Q: Which surface of the target does this binder cover?

A: Mainly a leucine-rich helix near the C-terminus, edged with charged residues, plus neighbouring strands and a loop. The target is the hydrogenase expression/formation protein HypC from Sulfolobaceae.

Q: Here is the target: MEYDPYDIAHVGKIIEIQGEEARVDFNGIIRNVKISLVNAKVGDYVLVHAGYAIKVLNAEEVEEDLKNKLKSLLSD

And the starting 71-residue minibinder: SLDELFDLLGEVIKRLPEEDRKFYMRPLRKLRKAYEKGELSDEETLDMLVKMYPMVSRIVEEQKAARAAAQ

A model of the two together, with the target as the first chain:
């Protein structure tokens, strides 16, 4: 119903799918995510915003996201 | 290749306090060797690097908080 305005998009891995919901692993923190907006499979990495998977990421996109995060840490 | 990710994560780990640096550099080096030997797929290796990121970034944020408190 309501979204959290502080809910920042997060990358997580789908570990289980049941209908239009999935269990997504955010580095050990597992949450239910709605996947009705994407065509995702178990093992896919997804970008999650406001409780929804909004994009299925390929390996290159996951790698690039992680590179950008690491570069950000180094620039501070 | 995942070489750039290993390099970047290594650079972040080198900036950690000495005990944390020693603690995280060893498993990173072991992971890199396994990857270079072909014992892990690119996807398996990437998954493990993604999992290491929040552990290391949390320590960086703790360092930042500690420096801010000391100023």
């Amino acid at each position: 119903m309501e979204y959290d305005p502080y809910d920042i998009a997060h990358v997580g891995k789908i570990i289980e799918i049941q209908g239009e919901e999935a269990r997504v692993d955010f580095n050990g923190i597992i949450r239910n995510v709605k996947i009705s907006l994407v065509n995702a499979k178990v093992g896919d990495y997804v970008l999650v915003h406001a409780g929804y998977a909004i994009k299925v990421l390929n390996a290159e996109e996951v790698e690039e996201d992680l590179k950008n995060k690491l570069k950000s840490l180094l620039s501070d | 290749s995942l070489d750039e990710l290993f390099d970047l994560l290594g650079e972040v780990i080198k900036r950690l306090p000495e005990e944390d640096r020693k603690f995280y550099m060893r498993p990173l080096r072991k992971l890199r060797k396994a990857y270079e030997k072909g014992e892990l797929s690119d996807e398996e290796t990437l998954d493990m690097l993604v999992k290491m990121y929040p552990m290391v970034s949390r320590i960086v944020e703790e360092q930042k908080a500690a420096r801010a408190a000391a100023q």

What are the outcomes based on?

A: Both the structures and the effects on binding are computed, not measured.

Q: Binder Pro54 touches target Asn27, and Lys64 forms a salt bridge with target Asp76. Is binding lower or higher after P54G+K64R?

A: Higher, as predicted here, so this mutant becomes the parent sequence. Gly54 hardly reaches Asn27, while Arg64 hydrogen-bonds to the backbone of target Leu73. Removing proline may relieve strain in helix 3, though neither mutation is isolated.

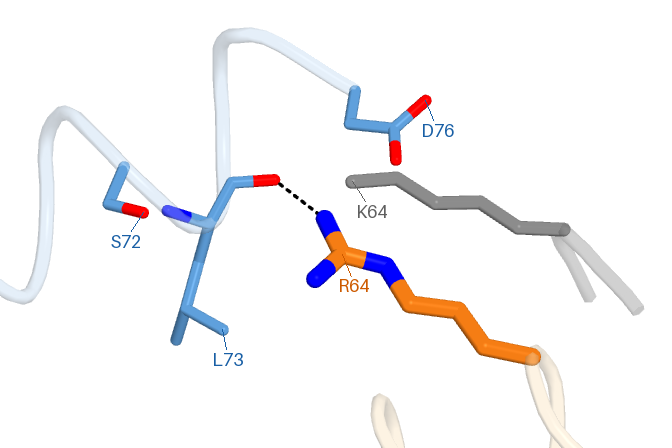
K64R near target Ser72, Leu73 and Asp76, with the old side chain gray, the new orange and the target blue. The close-ups each come from a single predicted structure, whose polar contacts are dashed; the text goes by what most predictions agree on, which may be fewer bonds.

Q: Binder Pro27, in helix 2, and Leu40, in a loop, have no lasting target contact. In which direction does P27E+L40I push binding?

A: Upward in the predictions, and both mutations join the parent sequence. Neither new residue engages the target, but binder Arg64 gains a salt bridge to Asp76, while Ser57 and Val60 loosen from target Leu73. The benefit may be indirect, perhaps a steadier helix without proline.

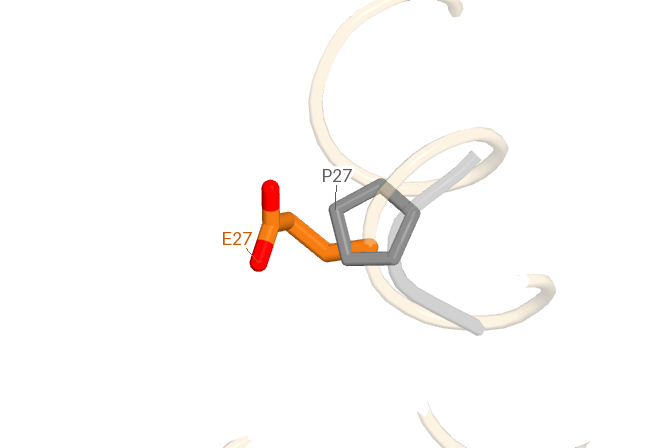
P27E, with no target residue close enough to draw.

Q: In helix 3, Ile59 stays off the target and Glu61 grazes its Leu73. Would the binder bind better or worse after I59V+E61I?

A: Neither; predicted binding is similar, so the parent sequence stays. Neither replacement makes steady contact, which probably explains it.

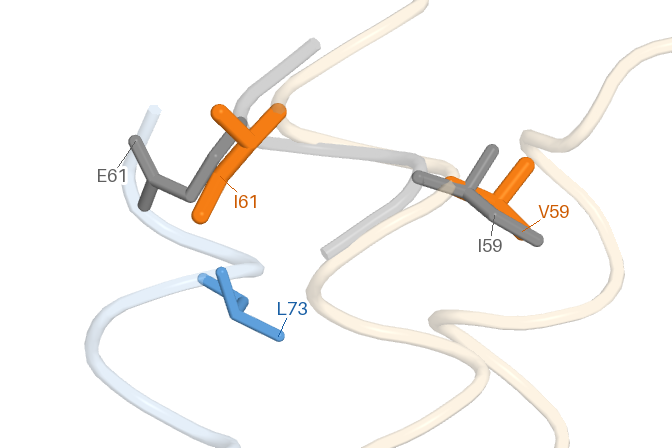
I59V+E61I near target Leu73.

Q: Binder Leu5 lies against target Glu63, Leu66 and Lys67, and Glu11 against Leu74. How does binding shift, if at all, with L5R+E11Q?

A: It is predicted to shift downward. Gln11 keeps its contact. Arg5 pairs with target Glu64 but sits near the positive Lys67, and binder Glu4 loses its bridge to Lys71. Charge may suit this partly greasy site poorly.

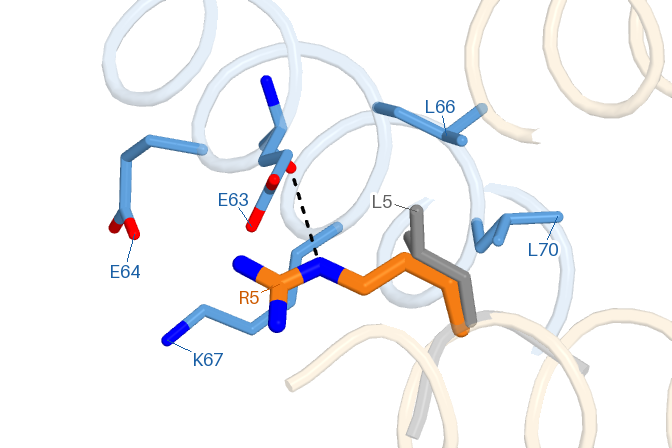
L5R among target Glu63, Glu64, Leu66, Lys67 and Leu70.

Q: Binder Arg15 touches target Leu74 and hydrogen-bonds to its backbone, while Glu61 skims Leu73. Is binding lower or higher after R15K+E61K?

A: Neither; it is modelled as essentially the same. Lys61 makes no stable contact, and Lys15 touches Leu74 without the hydrogen bond, which seems dispensable.

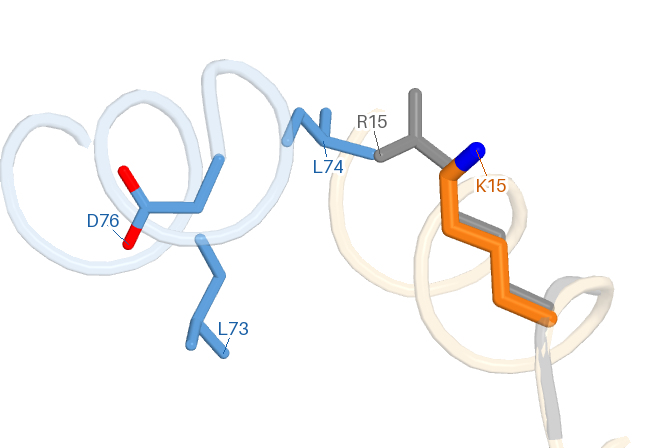
R15K beside target Leu73, Leu74 and Asp76.

Q: Binder Leu2 touches target Glu63, and Leu46 nestles against Ala59, Val62 and Glu63. In which direction does L2M+L46Y push binding?

A: Sharply downward, by prediction. Met2 leaves the target, and Tyr46 hydrogen-bonds to Glu63 but gives up Ala59 and Val62. The ring may be too bulky for that patch, although Met2 could share the blame.

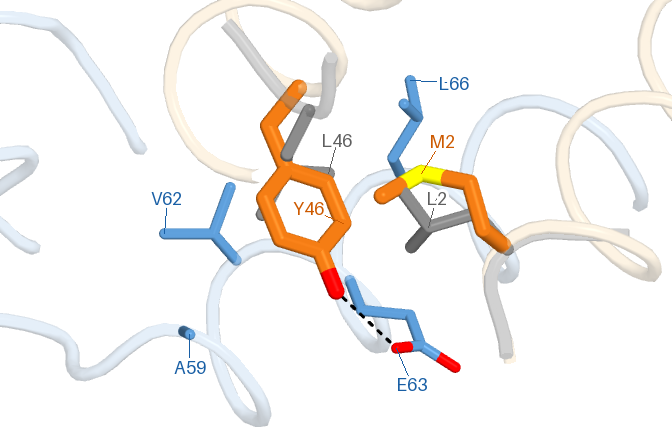
L2M+L46Y with target Ala59, Val62, Glu63 and Leu66.

Q: With binder Leu2 on target Glu63, and Arg64 holding Leu73 and Asp76, would binding be better or worse after L2Y+R64Y?

A: Neither; it is expected to be similar. Tyr2 keeps Glu63, while Tyr64 only brushes Asp76, suggesting that arginine's polar contacts add little.

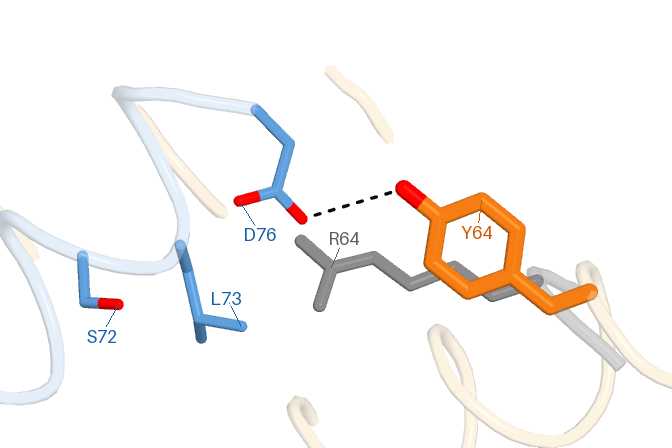
R64Y near target Ser72, Leu73 and Asp76.

Q: Binder Ser57 just reaches target Leu73, whose backbone Arg64 binds. Does binding shift with S57V+R64Y?

A: No real shift is predicted. Val57 settles against Leu73 and binder Arg15 bonds to that backbone, while Tyr64 disengages. These changes may be minor or may cancel.

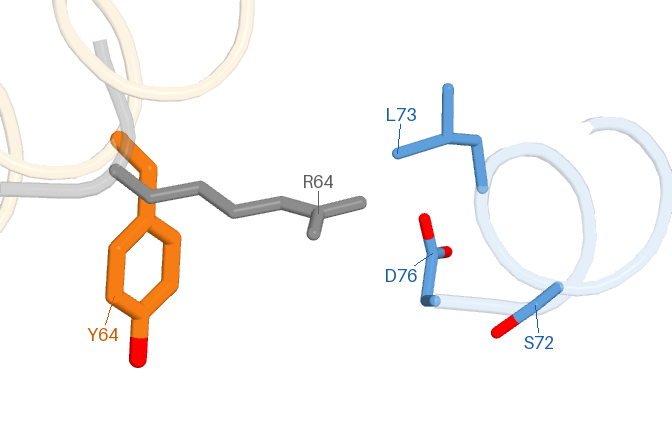
R64Y alongside target Ser72, Leu73 and Asp76.

Q: Returning to binder Arg15 on target Leu74 and Glu61 near Leu73, is binding lower or higher after R15K+E61H?

A: Essentially the same, as computed. Lys15 again keeps the packing without the hydrogen bond, and His61 scarcely meets Leu73. Both positions seem tolerant.

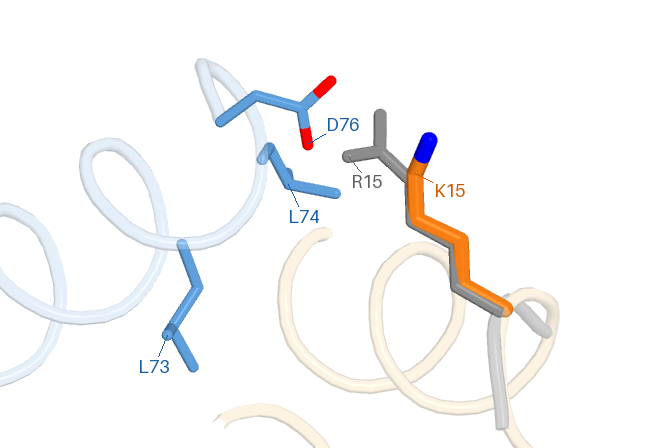
R15K near target Leu73, Leu74 and Asp76.

Q: Binder Leu9 rests on target Leu70, and Arg64 links to Leu73 and Asp76. In which direction does L9M+R64A push binding?

A: Nowhere; predicted binding stays put. Met9 preserves the hydrophobic contact, and Ala64 makes none, further evidence that arginine is optional here.

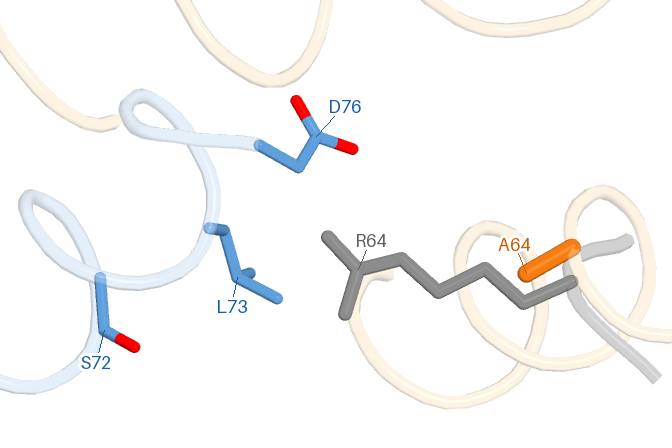
R64A with target Ser72, Leu73 and Asp76.

Q: Binder Asp47 forms a salt bridge with Lys13 and a hydrogen bond with Tyr45 on the target's strands, while Leu49 grazes target Leu66. Would binding be better or worse after D47S+L49Y?

A: Far worse, the predictions say. Ser47 manages only a hydrogen bond to Lys13. Tyr49 presses on target Leu66 and Leu70, but binder Leu46 loses Glu63. The missing charge pair, crowding by the ring, or both could be responsible.

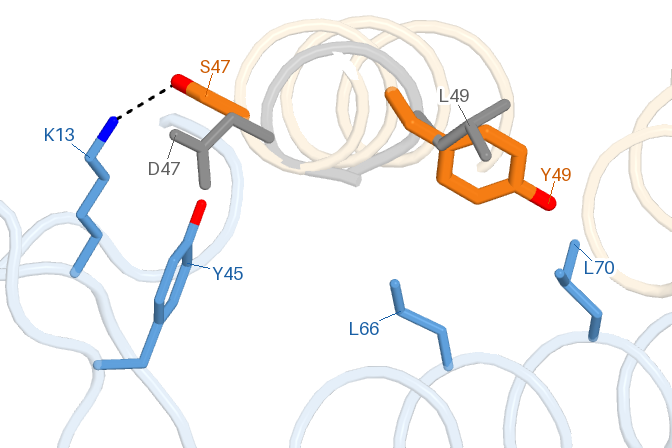
D47S+L49Y with target Lys13, Tyr45, Leu66 and Leu70.

Q: Binder Glu4 bridges target Lys67 and Lys71, and Leu9 covers Leu70. How does binding shift, if at all, with E4D+L9R?

A: Predicted binding falls steeply. The shorter Asp4 reaches only Lys67, and Arg9 almost abandons Leu70. Unlike methionine, arginine probably cannot supply the greasy surface needed there, though the lost bridge may also count.

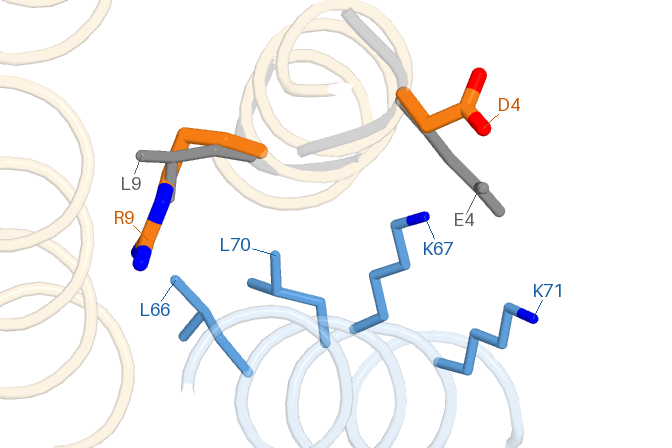
E4D+L9R beside target Leu66, Lys67, Leu70 and Lys71.

Q: Binder Tyr53 spans target Asn27, Leu66, Lys69, Leu70 and Leu73, while Asp47 holds Lys13 and Tyr45. Is binding lower or higher after D47W+Y53Q?

A: Much lower, as modelled. Trp47 spreads over target Gly12, Lys13, Asp25 and Tyr45 without the polar bonds, and Gln53 loses Asn27 and Leu73. Added bulk apparently cannot make up for those losses.

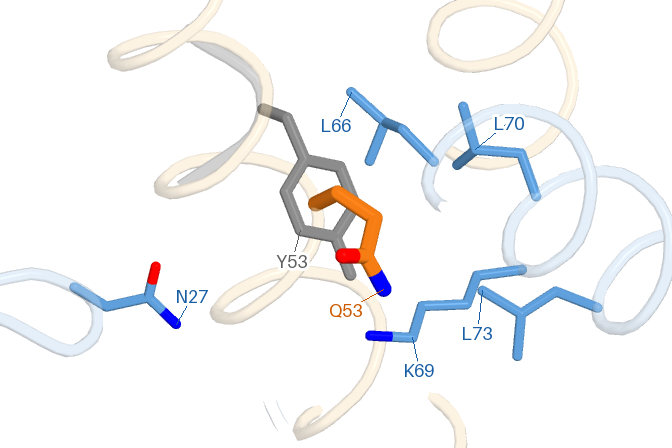
Y53Q among target Asn27, Leu66, Lys69, Leu70 and Leu73.

Q: Binder Leu5 meets target Glu63, Leu66 and Lys67, and Val12 meets Leu73 and Leu74. In which direction does L5D+V12W push binding?

A: Far downward in the predictions. Asp5 loses Leu66 and Lys67 and faces the negative Glu63, probably repelling it. Trp12 retains both leucines and bonds to target Leu70's backbone, but may crowd binder Arg15, which stops packing against Leu74.

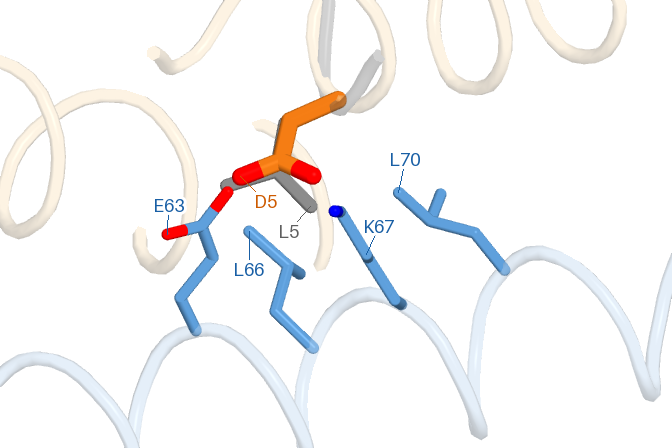
L5D near target Glu63, Leu66, Lys67 and Leu70.

Q: With binder Glu11 on target Leu74, and Asp47 on Lys13 and Tyr45, would binding be better or worse after E11A+D47T?

A: Worse, by prediction. Ala11 still touches Leu74, whereas Thr47 loses both partners, making it the likelier cause.

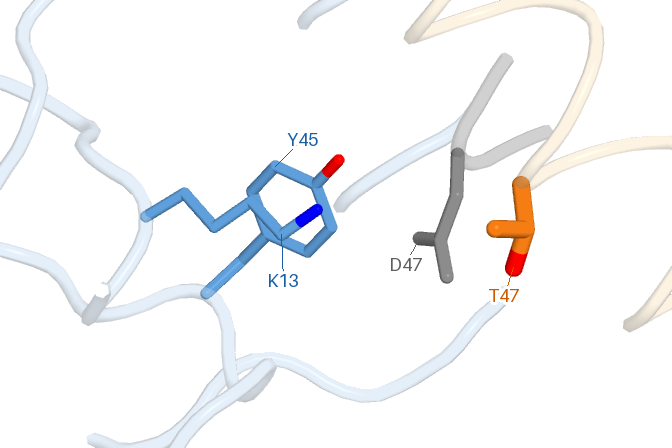
D47T with target Lys13 and Tyr45.

Q: Binder Gly54 skims target Asn27, and Arg64 engages Leu73 and Asp76. Does binding shift with the reversion G54P+R64K?

A: Computed binding shifts downward. Pro54 regains Asn27, while Lys64 only brushes target Ser72 and Leu73. Since mutants with alanine or tyrosine at 64 hold up, proline within the helix is the stronger suspect.

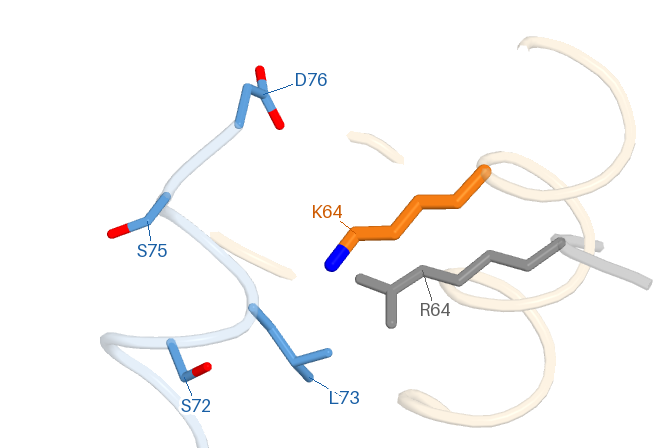
R64K near target Ser72, Leu73, Ser75 and Asp76.

Q: Binder Leu5 sits on target Glu63, Leu66 and Lys67, and Asp47 bonds to Lys13 and Tyr45. Is binding lower or higher after L5F+D47E?

A: Lower, in the predictions. Phe5 adds target Leu70, but Glu47 hardly meets either partner, and binder Tyr53 slips off Leu73. Length may matter as well as charge at 47, or the ring may disturb nearby packing.

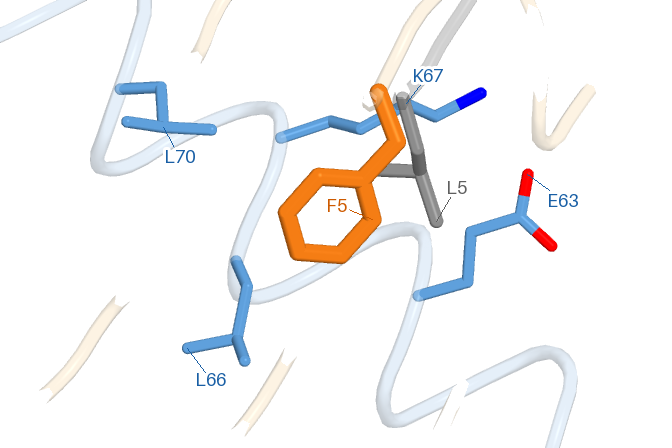
L5F among target Glu63, Leu66, Lys67 and Leu70.

Q: Which design comes out best?

A: The one carrying P27E+L40I+P54G+K64R, predicted to bind far better than the start, with a confidently modelled interface: SLDELFDLLGEVIKRLPEEDRKFYMRELRKLRKAYEKGEISDEETLDMLVKMYGMVSRIVEEQRAARAAAQ

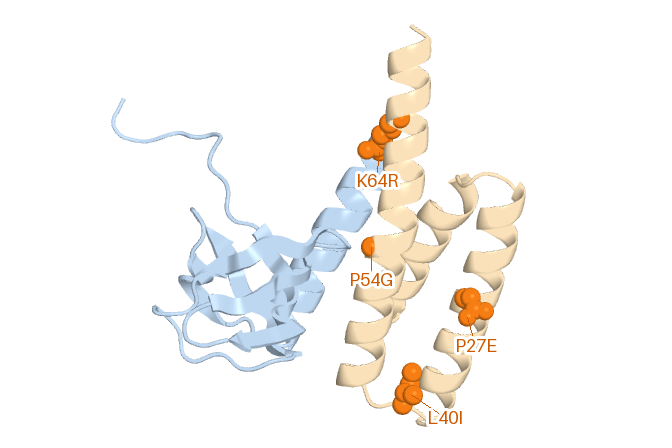
The final complex, with the target pale blue, the binder pale orange and side chains differing from the start as orange spheres.

Q: What does this target want from a binder?

A: The predictions favor hydrophobic side chains at binder positions 5, 8, 9 and 12, plus the broad ring of Tyr53, covering target Leu66, Leu70, Leu73 and Leu74. They also favor Leu46 against target Ala59 and Val62, the short acid Asp47 for target Lys13 and Tyr45, and the longer Glu4 for target Lys67 and Lys71. Binder positions 15, 61 and 64 look forgiving.

They disfavor charge at 5 or 9, tyrosine at 46, replacing Asp47 or Tyr53, and proline within the helices. Because the mutations come in pairs, each of these preferences remains an inference.